The target was a bacterial carrier domain-containing protein.

Target sequence: MLDEKQLKDTVLAYVKDEYVEDEEEADELTPDTPLISGGIVDSFSMVSLKVFLEKRYQIQIPDADATPQSFDTVNKIVELVKRFKGE

Starting nanobody, numbered sequentially along the chain: QVQLQESGGGLVQAGGSLRLSCTVSGRIGDFAATGWFRQAAGKGREFVAAMQWNRDKTYHTDSVKGRFTISKDSAKNTMYLQMNSLKPEDTAVYYCAHVGLPVIVRDLEDYDNWGQGTQVTVSS

Predicted complex (target, then binder):
């Protein structure tokens, strides 16, 4: 059911479109780019991103698992979504 | 659960301007987005522009950048689309759409409230 490549592409595109205003910075984003620790996504934006993931993938991510570390890259977010989708 | 009231459509010559309005009745959530979609005769409904209510964030499709400006008046819960330098290819029914959750604002299927549409006709 869950296509990992499609998930990664969707999350990456969403982050670029929602949180990166500079086209050059958006072009440099990769699935390993630090989002929280790199200053691209702040605490409010992390909440918005969590709600987006929960709605789109029909999952619930407990607050204890939605941390700056677990949301710090697109790859980590992808792994988090996979974990709660498989449960 | 919101209701949407559109206005401002009409007939205009190429190069002219129109301003569309969409008033949102009901509670606007913390993550809500409202947008404009359009449908030309014989074509599918396509994204034009969108905005978020609690951020200074706007979105435009490439074909309208520099010509259309989306804005809001939060005191009136009203979104505007200022359409300048109109072309015959902008002729369509324009729909206001609203969603209360973070979504991909360019995807029409993510919106759950729609207006009735207002016709914009641009003559050559």
């Amino acid at each position: 059911m869950l296509d990992e490549k499609q998930l990664k592409d969707t999350v990456l595109a969403y982050v670029k479109d929602e949180y990166v205003e500079d086209e050059e910075e958006a072009d440099e984003l990769t699935p390993d780019t630090p989002l929280i620790s790199g200053g691209i996504v702040d605490s409010f934006s992390m909440v918005s991103l969590k709600v987006f993931l929960e709605k789109r993938y029909q999952i619930q991510i407990p607050d204890a698992d939605a941390t700056p570390q677990s949301f710090d890259t697109v790859n980590k977010i992808v792994e988090l979504v996979k974990r709660f989708k498989g449960e | 659960q919101v209701q949407l009231q559109e206005s401002g459509g009409g007939l205009v010559q190429a190069g002219g301007s129109l301003r569309l309005s969409c008033t949102v009745s009901g509670r606007i959530g913390d993550f809500a987005a409202t947008g404009w979609f359009r449908q030309a005769a014989g074509k599918g409904r396509e994204f034009v522009a969108a905005m978020q209510w609690n951020r200074d964030k706007t979105y435009h499709t490439d074909s309208v950048k520099g010509r259309f400006t989306i804005s809001k008046d939060s005191a009136k819960n009203t979104m505007y689309l200022q359409m300048n330098s109109l072309k015959p290819e902008d002729t369509a029914v324009y729909y206001c759409a609203h969603v209360g959750l973070p979504v991909i604002v360019r995807d029409l299927e993510d919106y759950d409230n729609w207006g009735q549409g207002t016709q914009v006709t641009v003559s050559s």

All structures and outcomes below were predicted by computation, and none was measured experimentally.

## Mutant 1

The p.Phe31Gly/p.Ala32Gly/p.Gln52Arg/p.Ile104Arg mutant was predicted to bind less avidly than the starting nanobody, which remained the reference. It could not be placed reliably on the target. In the reference, Phe31 of CDR1 lay against target Phe44 and Ser48, Ile104 of CDR3 met target Phe52, and Gln52 of CDR2 hydrogen-bonded to target Glu18. Removing a ring and putting a charge beside target Phe52 plausibly spoiled the nonpolar contacts.

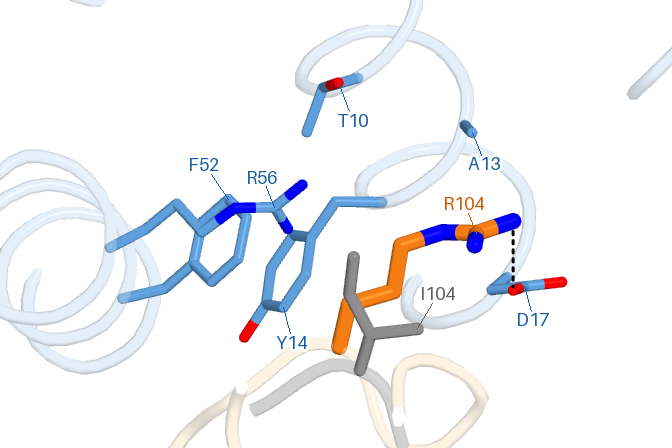
Binder p.Ile104Arg near target Tyr14, Phe52 and Arg56, with the old side chain gray, the new one orange and target residues blue. Throughout, dashed lines are the polar contacts of just the one model drawn; only those that persist from model to model count as bonds in the text.

## Mutant 2

Compared with the reference, p.Gln52Arg/p.Arg55Gly/p.Glu109Asp/p.Asp110Asn was predicted to enhance affinity. Binder Arg52 formed a salt bridge with target Glu18, while Gly55 gave up the salt bridge and backbone hydrogen bond that Arg55 had made there. Neither new CDR3 residue contacted the target steadily. Position 52 may have been the better place for a positive charge, although no mutation was isolated. All four were carried into the new reference.

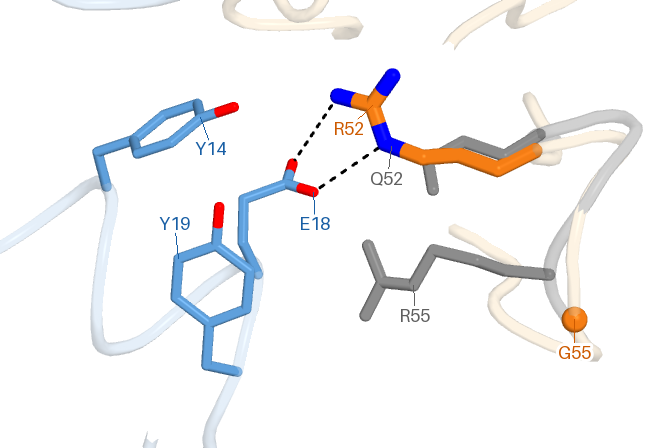
Binder p.Arg55Gly and p.Gln52Arg with target Tyr14, Glu18 and Tyr19.

## Mutant 3

When p.Phe31Leu/p.Leu101Ile/p.Val103Tyr/p.Arg106Glu was introduced, the modelled complex was much weaker than the reference, with no dependable arrangement. Binder Arg106 had formed a salt bridge with target Asp17, which glutamate would be expected to repel. The reshaping of binder Phe31 and of Leu101, which had leaned on target Lys55, could also have mattered. The reference stayed.

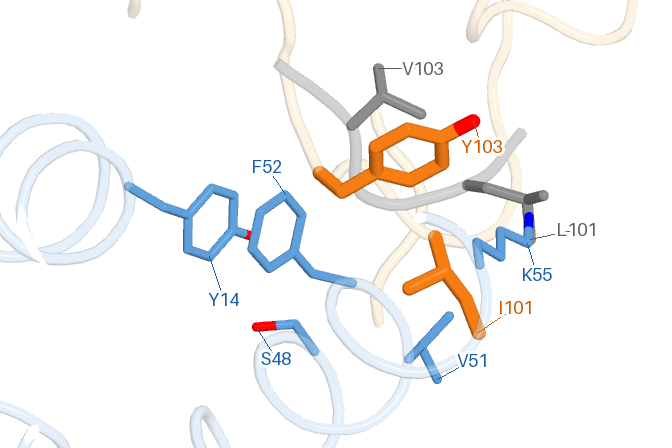
Binder p.Val103Tyr and p.Leu101Ile with target Tyr14, Phe52 and Lys55.

## Mutant 4

The p.Asp30Leu/p.Lys57Tyr/p.Val103Ile/p.Ile104Ala form was predicted to perform far worse than the reference and was dropped. Its position on the target was uncertain. Binder Lys57 had hydrogen-bonded to the backbone of target Asp17 and rested against Glu18, an acidic setting suited to lysine. Tyrosine removed that charge, and binder Ala104 was probably too short to cover target Phe52.

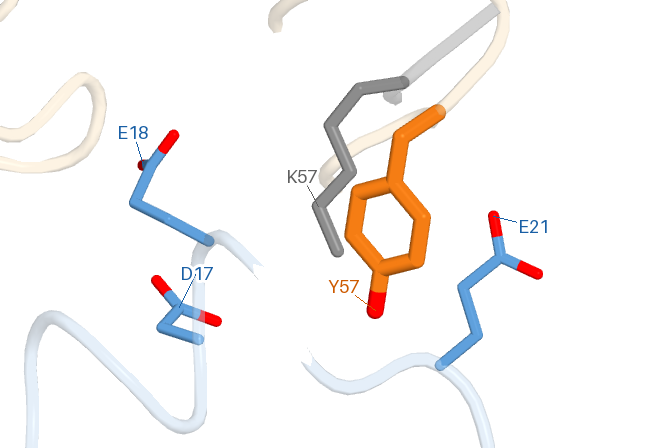
Binder p.Lys57Tyr, overlaid on the reference pose, with target Asp17, Glu18 and Glu21.

## Mutant 5

For p.Asp56Thr/p.Tyr59Leu, the prediction was an improvement on the reference. In CDR2, Asp56 had made no steady contact, whereas Thr56 hydrogen-bonded to target Glu21. Binder Leu59 kept the contact with target Asp17 but lost those of tyrosine with Glu18, including a hydrogen bond.

The unchanged binder Lys57 gained hydrogen bonds to the backbone of target Lys16 and Val20, plus contact with Glu21. Removing a negative charge and a bulky ring may have let CDR2 settle against this acidic stretch. Both mutations entered the new reference.

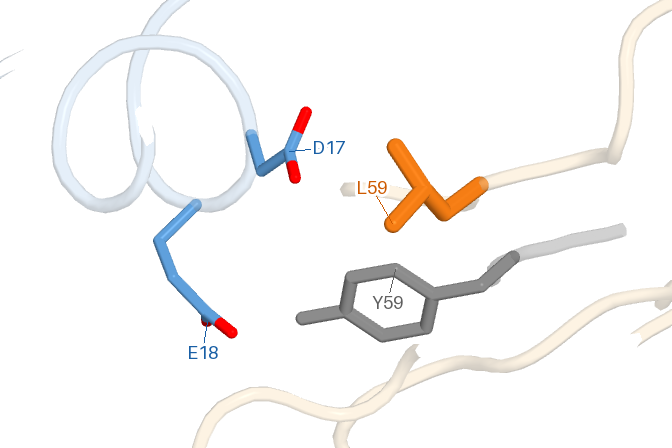
Binder p.Tyr59Leu with target Asp17 and Glu18.

## Mutant 6

The binder was changed by p.Lys57Thr/p.Arg106Gly, and predicted binding fell sharply against the reference. No convincing complex emerged. Threonine likely lacked the reach of binder Lys57 toward the backbone of target Lys16, Asp17 and Val20, and glycine could not replace the salt bridge to target Asp17. Neither mutation was kept.

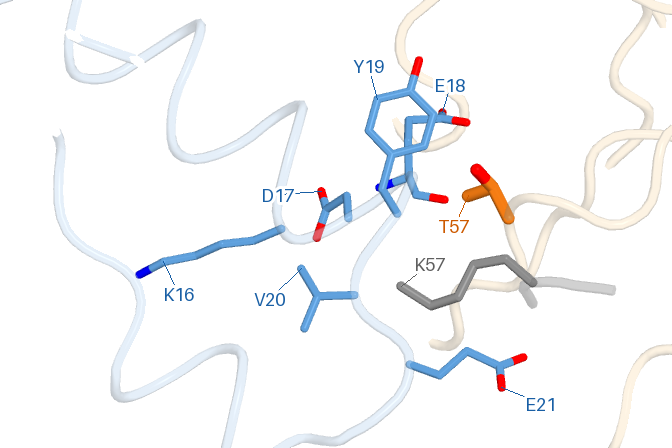
Binder p.Lys57Thr, overlaid on the reference pose, with target Lys16 through Glu21.

## Mutant 7

The p.Lys57His/p.Val103Ile/p.Val105Ile/p.Arg106Lys mutant was predicted to bind far less avidly than the reference, which was retained. Its docking was unresolved. The binder valines had only grazed the target, and Lys106 preserved the charge facing target Asp17. Binder His57, shorter than lysine and mostly neutral, was a plausible cause, though the milder changes could have contributed.

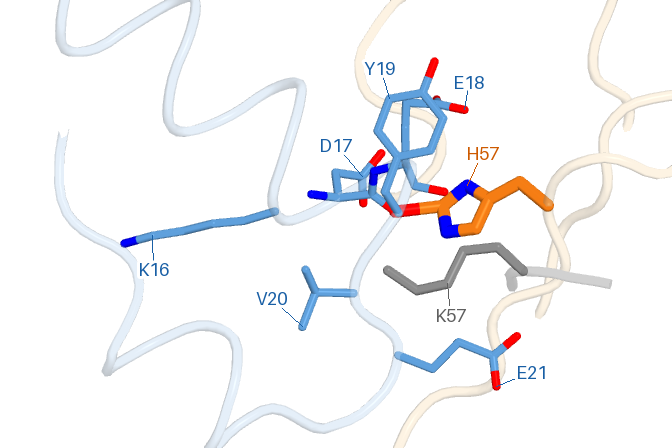
Binder p.Lys57His with target Lys16 through Glu21.

## Mutant 8

Relative to the reference, p.Thr56Ser/p.Lys57Tyr was predicted to reduce affinity greatly, and it yielded no trustworthy placement. Binder Ser56 retained a hydroxyl that could in principle bond to target Glu21. Suspicion therefore fell on binder Tyr57, whose rigid ring could hardly mimic an amino group donating to the target backbone. The pair was discarded.

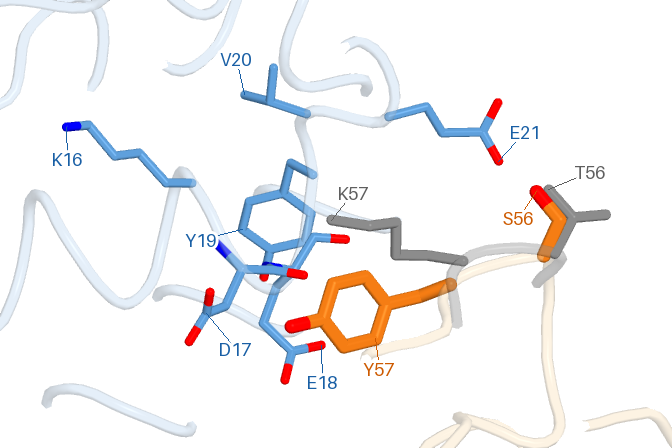
Binder p.Lys57Tyr and p.Thr56Ser, overlaid on the reference pose, with target Lys16 through Glu21.

## Mutant 9

With p.Asp30Tyr/p.Phe31Arg, the computed complex was much weaker and its geometry uncertain, so the reference stood. Binder Asp30 had touched target Phe44, and Phe31 had nestled against target Phe44, Ser48 and Val51. This largely nonpolar helical surface probably offered little to compensate for burying an arginine.

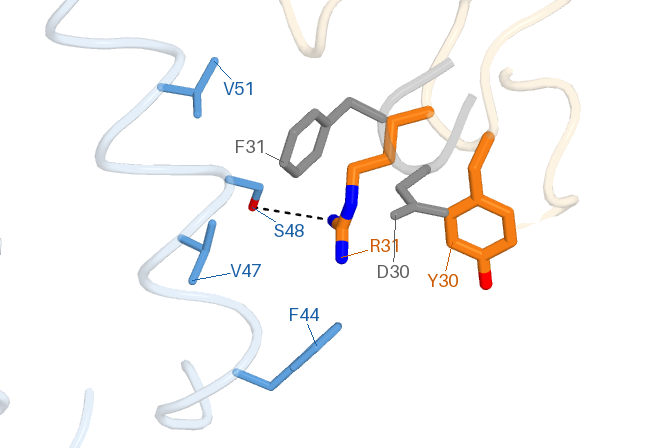
Binder p.Phe31Arg and p.Asp30Tyr with target Phe44, Val47, Ser48 and Val51.

## Mutant 10

Against the target, p.Lys57Asp/p.Ile104Tyr was predicted to fare far worse than the reference. It found no reliable binding mode and was set aside. Binder Asp57 reversed the charge beside target Asp17 and Glu21 and could not ordinarily donate hydrogen bonds to backbone carbonyls. Binder Tyr104 may also have crowded target Phe52.

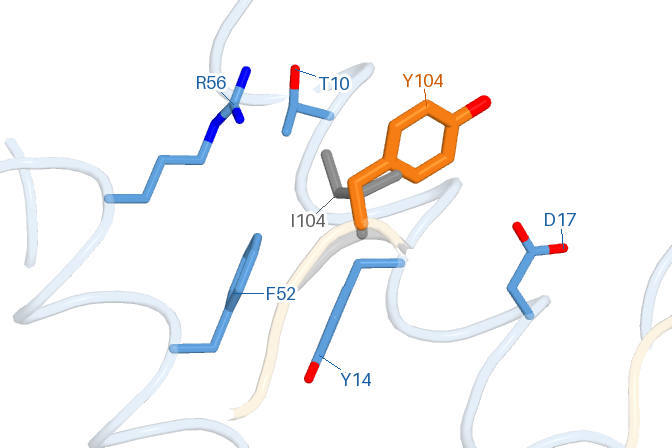
Binder p.Ile104Tyr, overlaid on the reference pose, with target Tyr14, Phe52 and Arg56.

## Mutant 11

The forecast for p.Asp30Glu/p.Leu59Val/p.Val103Tyr/p.Ile104Val was a large setback, leaving the reference in place. The binder's orientation was undetermined. The new valines shortened side chains that had touched target Asp17 and Phe52, while binder Tyr103 added bulk where valine had skimmed target Tyr14, Glu18 and Phe52. The old contacts did not single out a cause.

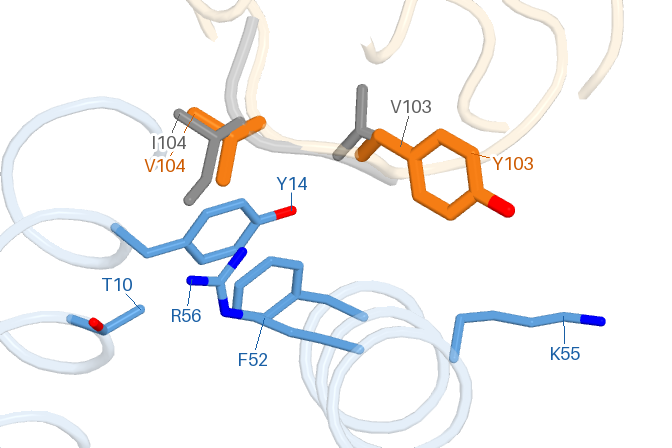
Binder p.Ile104Val and p.Val103Tyr, overlaid on the reference pose, with target Tyr14, Phe52 and Lys55.

## Mutant 12

Introducing p.Phe31Leu/p.Thr56Asn/p.Ile104Tyr/p.Arg106Leu severely impaired predicted binding relative to the reference, and no credible complex formed in the model. Binder Leu106 could not pair with target Asp17, and Asn56 altered the partner of target Glu21. The side chains meeting target Phe44 and Phe52 also changed shape, so several losses may have combined. None was adopted.

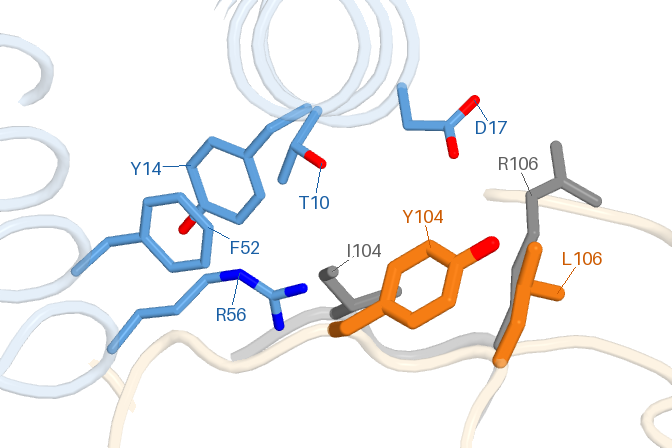
Binder p.Ile104Tyr and p.Arg106Leu, overlaid on the reference pose, with target Tyr14, Asp17 and Phe52.

## Mutant 13

The p.Asp30Thr/p.Arg52Met/p.Lys57His/p.Leu59Arg mutant was expected to bind much less avidly than the reference and went no further. It lacked a well-defined placement. Binder Met52 could not form the salt bridge with target Glu18, and histidine again displaced Lys57. A new positive charge at binder position 59, near target Asp17, apparently did not compensate.

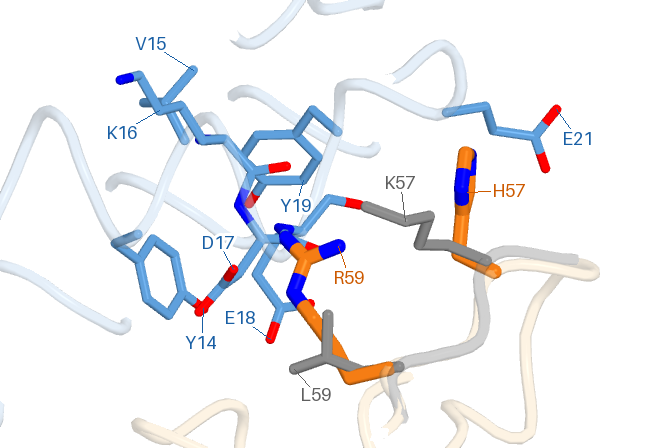
Binder p.Lys57His and p.Leu59Arg, overlaid on the reference pose, with target Asp17, Glu18 and Glu21.

## Mutant 14

Compared with the reference, p.Asp30Leu/p.Leu59Ala/p.Pro102Asp/p.Ile104Val was predicted to lower affinity steeply, with no settled docking. Binder Pro102 had sat against target Ser48, Val51 and Phe52. Aspartate brought charge to that mostly nonpolar patch and may have loosened CDR3, while binder positions 59 and 104 lost bulk. The reference was unchanged.

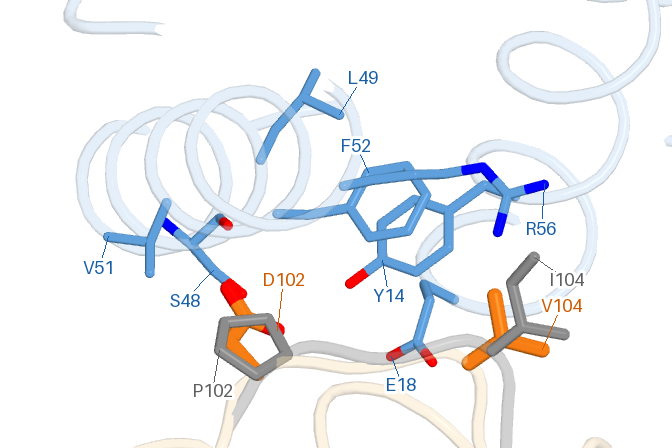
Binder p.Pro102Asp and p.Ile104Val, overlaid on the reference pose, with target Ser48, Val51 and Phe52.

## Mutant 15

When p.Leu59Tyr/p.Ile104Ser was introduced, the predicted complex was far weaker than the reference and could not be modelled with confidence. Binder Tyr59 had been compatible with docking in earlier references, albeit alongside Asp56. The likelier problem was binder Ser104, a small polar substitute for the isoleucine against target Phe52. Both mutations were left behind.

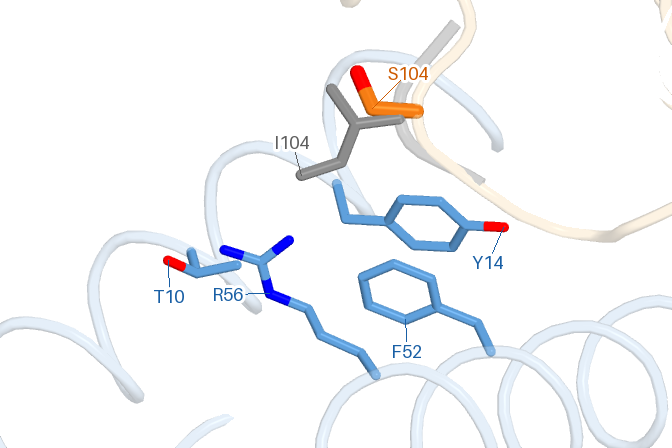
Binder p.Ile104Ser, overlaid on the reference pose, with target Tyr14, Phe52 and Arg56.

## Mutant 16

The p.Leu59Pro/p.Pro102Asn/p.Val105Ile/p.Arg106Lys form performed far worse than the reference in the prediction, and its placement was unclear. Proline may have distorted the binder strand facing target Asp17, while binder Asn102 offered a polar amide to target Val51 and Phe52. Keeping a positive charge at binder position 106 was not enough. The reference held.

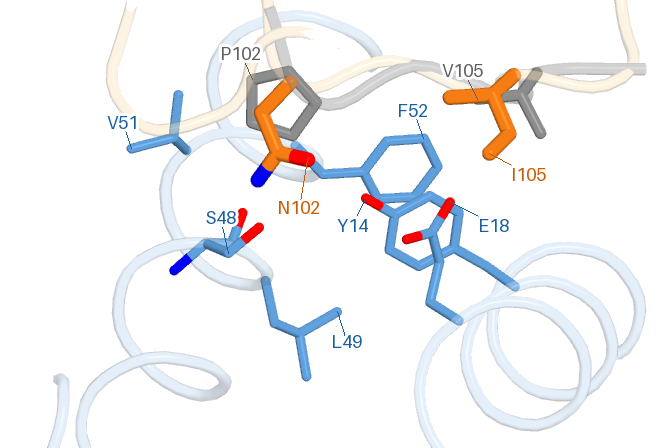
Binder p.Pro102Asn and p.Val105Ile, overlaid on the reference pose, with target Glu18, Val51 and Phe52.

## Mutant 17

For p.Asp30Tyr/p.Thr56Tyr, the computed result was a major setback from the reference, and neither mutation was retained. A complex was still modelled, but neither tyrosine made steady contact. The binder lost its position 30 contact with target Phe44, its position 56 hydrogen bond to target Glu21, and the bond from Lys57 to the backbone of target Lys16. The rings may have been too large for these sites.

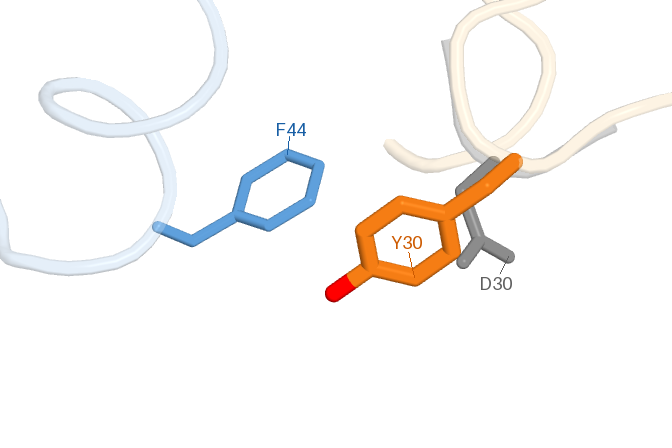
Binder p.Asp30Tyr with target Phe44.

## Mutant 18

The binder received p.Asp30Ile/p.Phe31Leu/p.Pro102Ile/p.Ile104Leu, and predicted binding dropped far below that of the reference, which was kept. No reliable fit was found. Every new side chain was hydrophobic, yet each reshaped a contact along the target surface from Phe44 to Phe52. This suggested that shape mattered as well as nonpolar character.

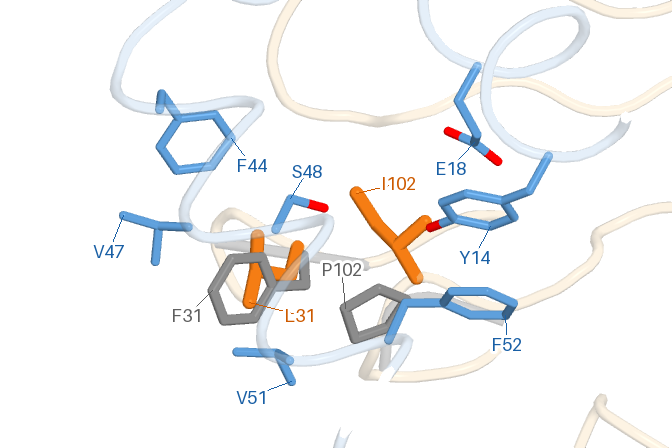
Binder p.Pro102Ile and p.Phe31Leu, overlaid on the reference pose, with target Phe44, Ser48, Val51 and Phe52.

## Mutant 19

The p.Phe31Tyr/p.Arg106Pro mutant was predicted to bind far less avidly than the reference, and its docking was uncertain. Proline removed the side chain that paired with target Asp17 and may have bent CDR3. Binder Tyr31 added a hydroxyl near target Phe44 and Val51, but its effect could not be separated. The mutant was not carried forward.

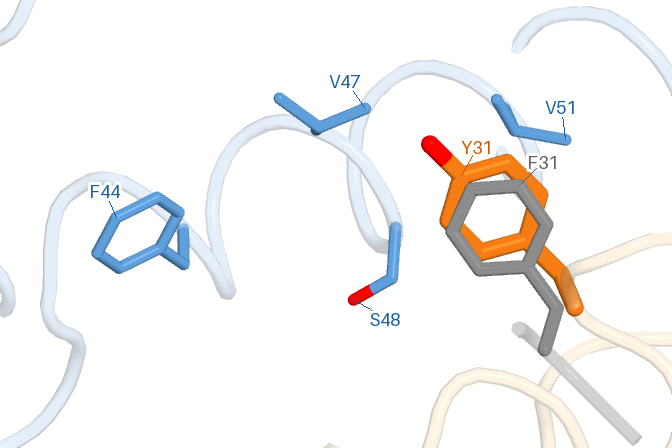
Binder p.Phe31Tyr with target Phe44, Val47, Ser48 and Val51.

## Final design

Mutant 5 was the best overall, carrying p.Gln52Arg/p.Arg55Gly/p.Asp56Thr/p.Tyr59Leu/p.Glu109Asp/p.Asp110Asn. It was predicted to bind far better than the starting nanobody, through a confidently modelled interface.

Final sequence: QVQLQESGGGLVQAGGSLRLSCTVSGRIGDFAATGWFRQAAGKGREFVAAMRWNGTKTLHTDSVKGRFTISKDSAKNTMYLQMNSLKPEDTAVYYCAHVGLPVIVRDLDNYDNWGQGTQVTVSS

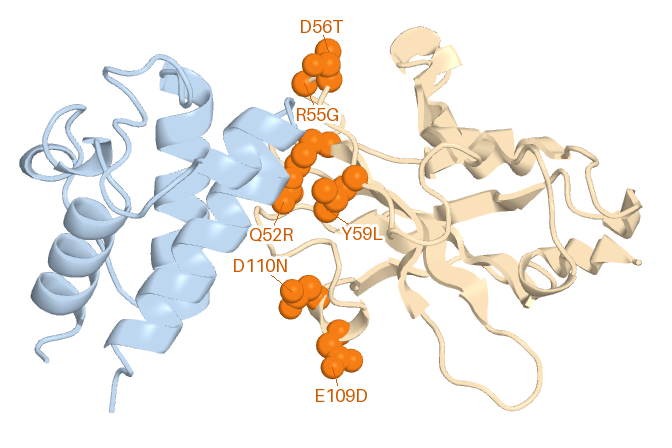
The final complex, with the target pale blue, the binder pale orange and side chains differing from the start as orange spheres.

## What the predictions favored

Along the target's acidic stretch, the predictions favored long, positively charged binder side chains: Arg52 for Glu18, Arg106 for Asp17, and Lys57 for the backbone of Lys16, Asp17 and Val20. Beside them, they favored a small hydrogen-bond donor, binder Thr56, for target Glu21, and the medium-sized nonpolar Leu59 against target Asp17.

On the target's nonpolar helical surface, they favored closely fitting shapes: binder Phe31 against Phe44, Ser48 and Val51, Pro102 against Ser48, Val51 and Phe52, and Ile104 against Phe52. The compact binder residues Asp30 and Asn54 also bordered target Phe44.

The predictions disfavored removing or reversing the charges at binder positions 52, 57 and 106, placing polar or charged groups at 31, 102 and 104, and adding large rings at 30 and 56. Even conservative replacements at these contacts appeared only in poorer mutants, although every mutant combined several changes, so each position's preference remained an inference.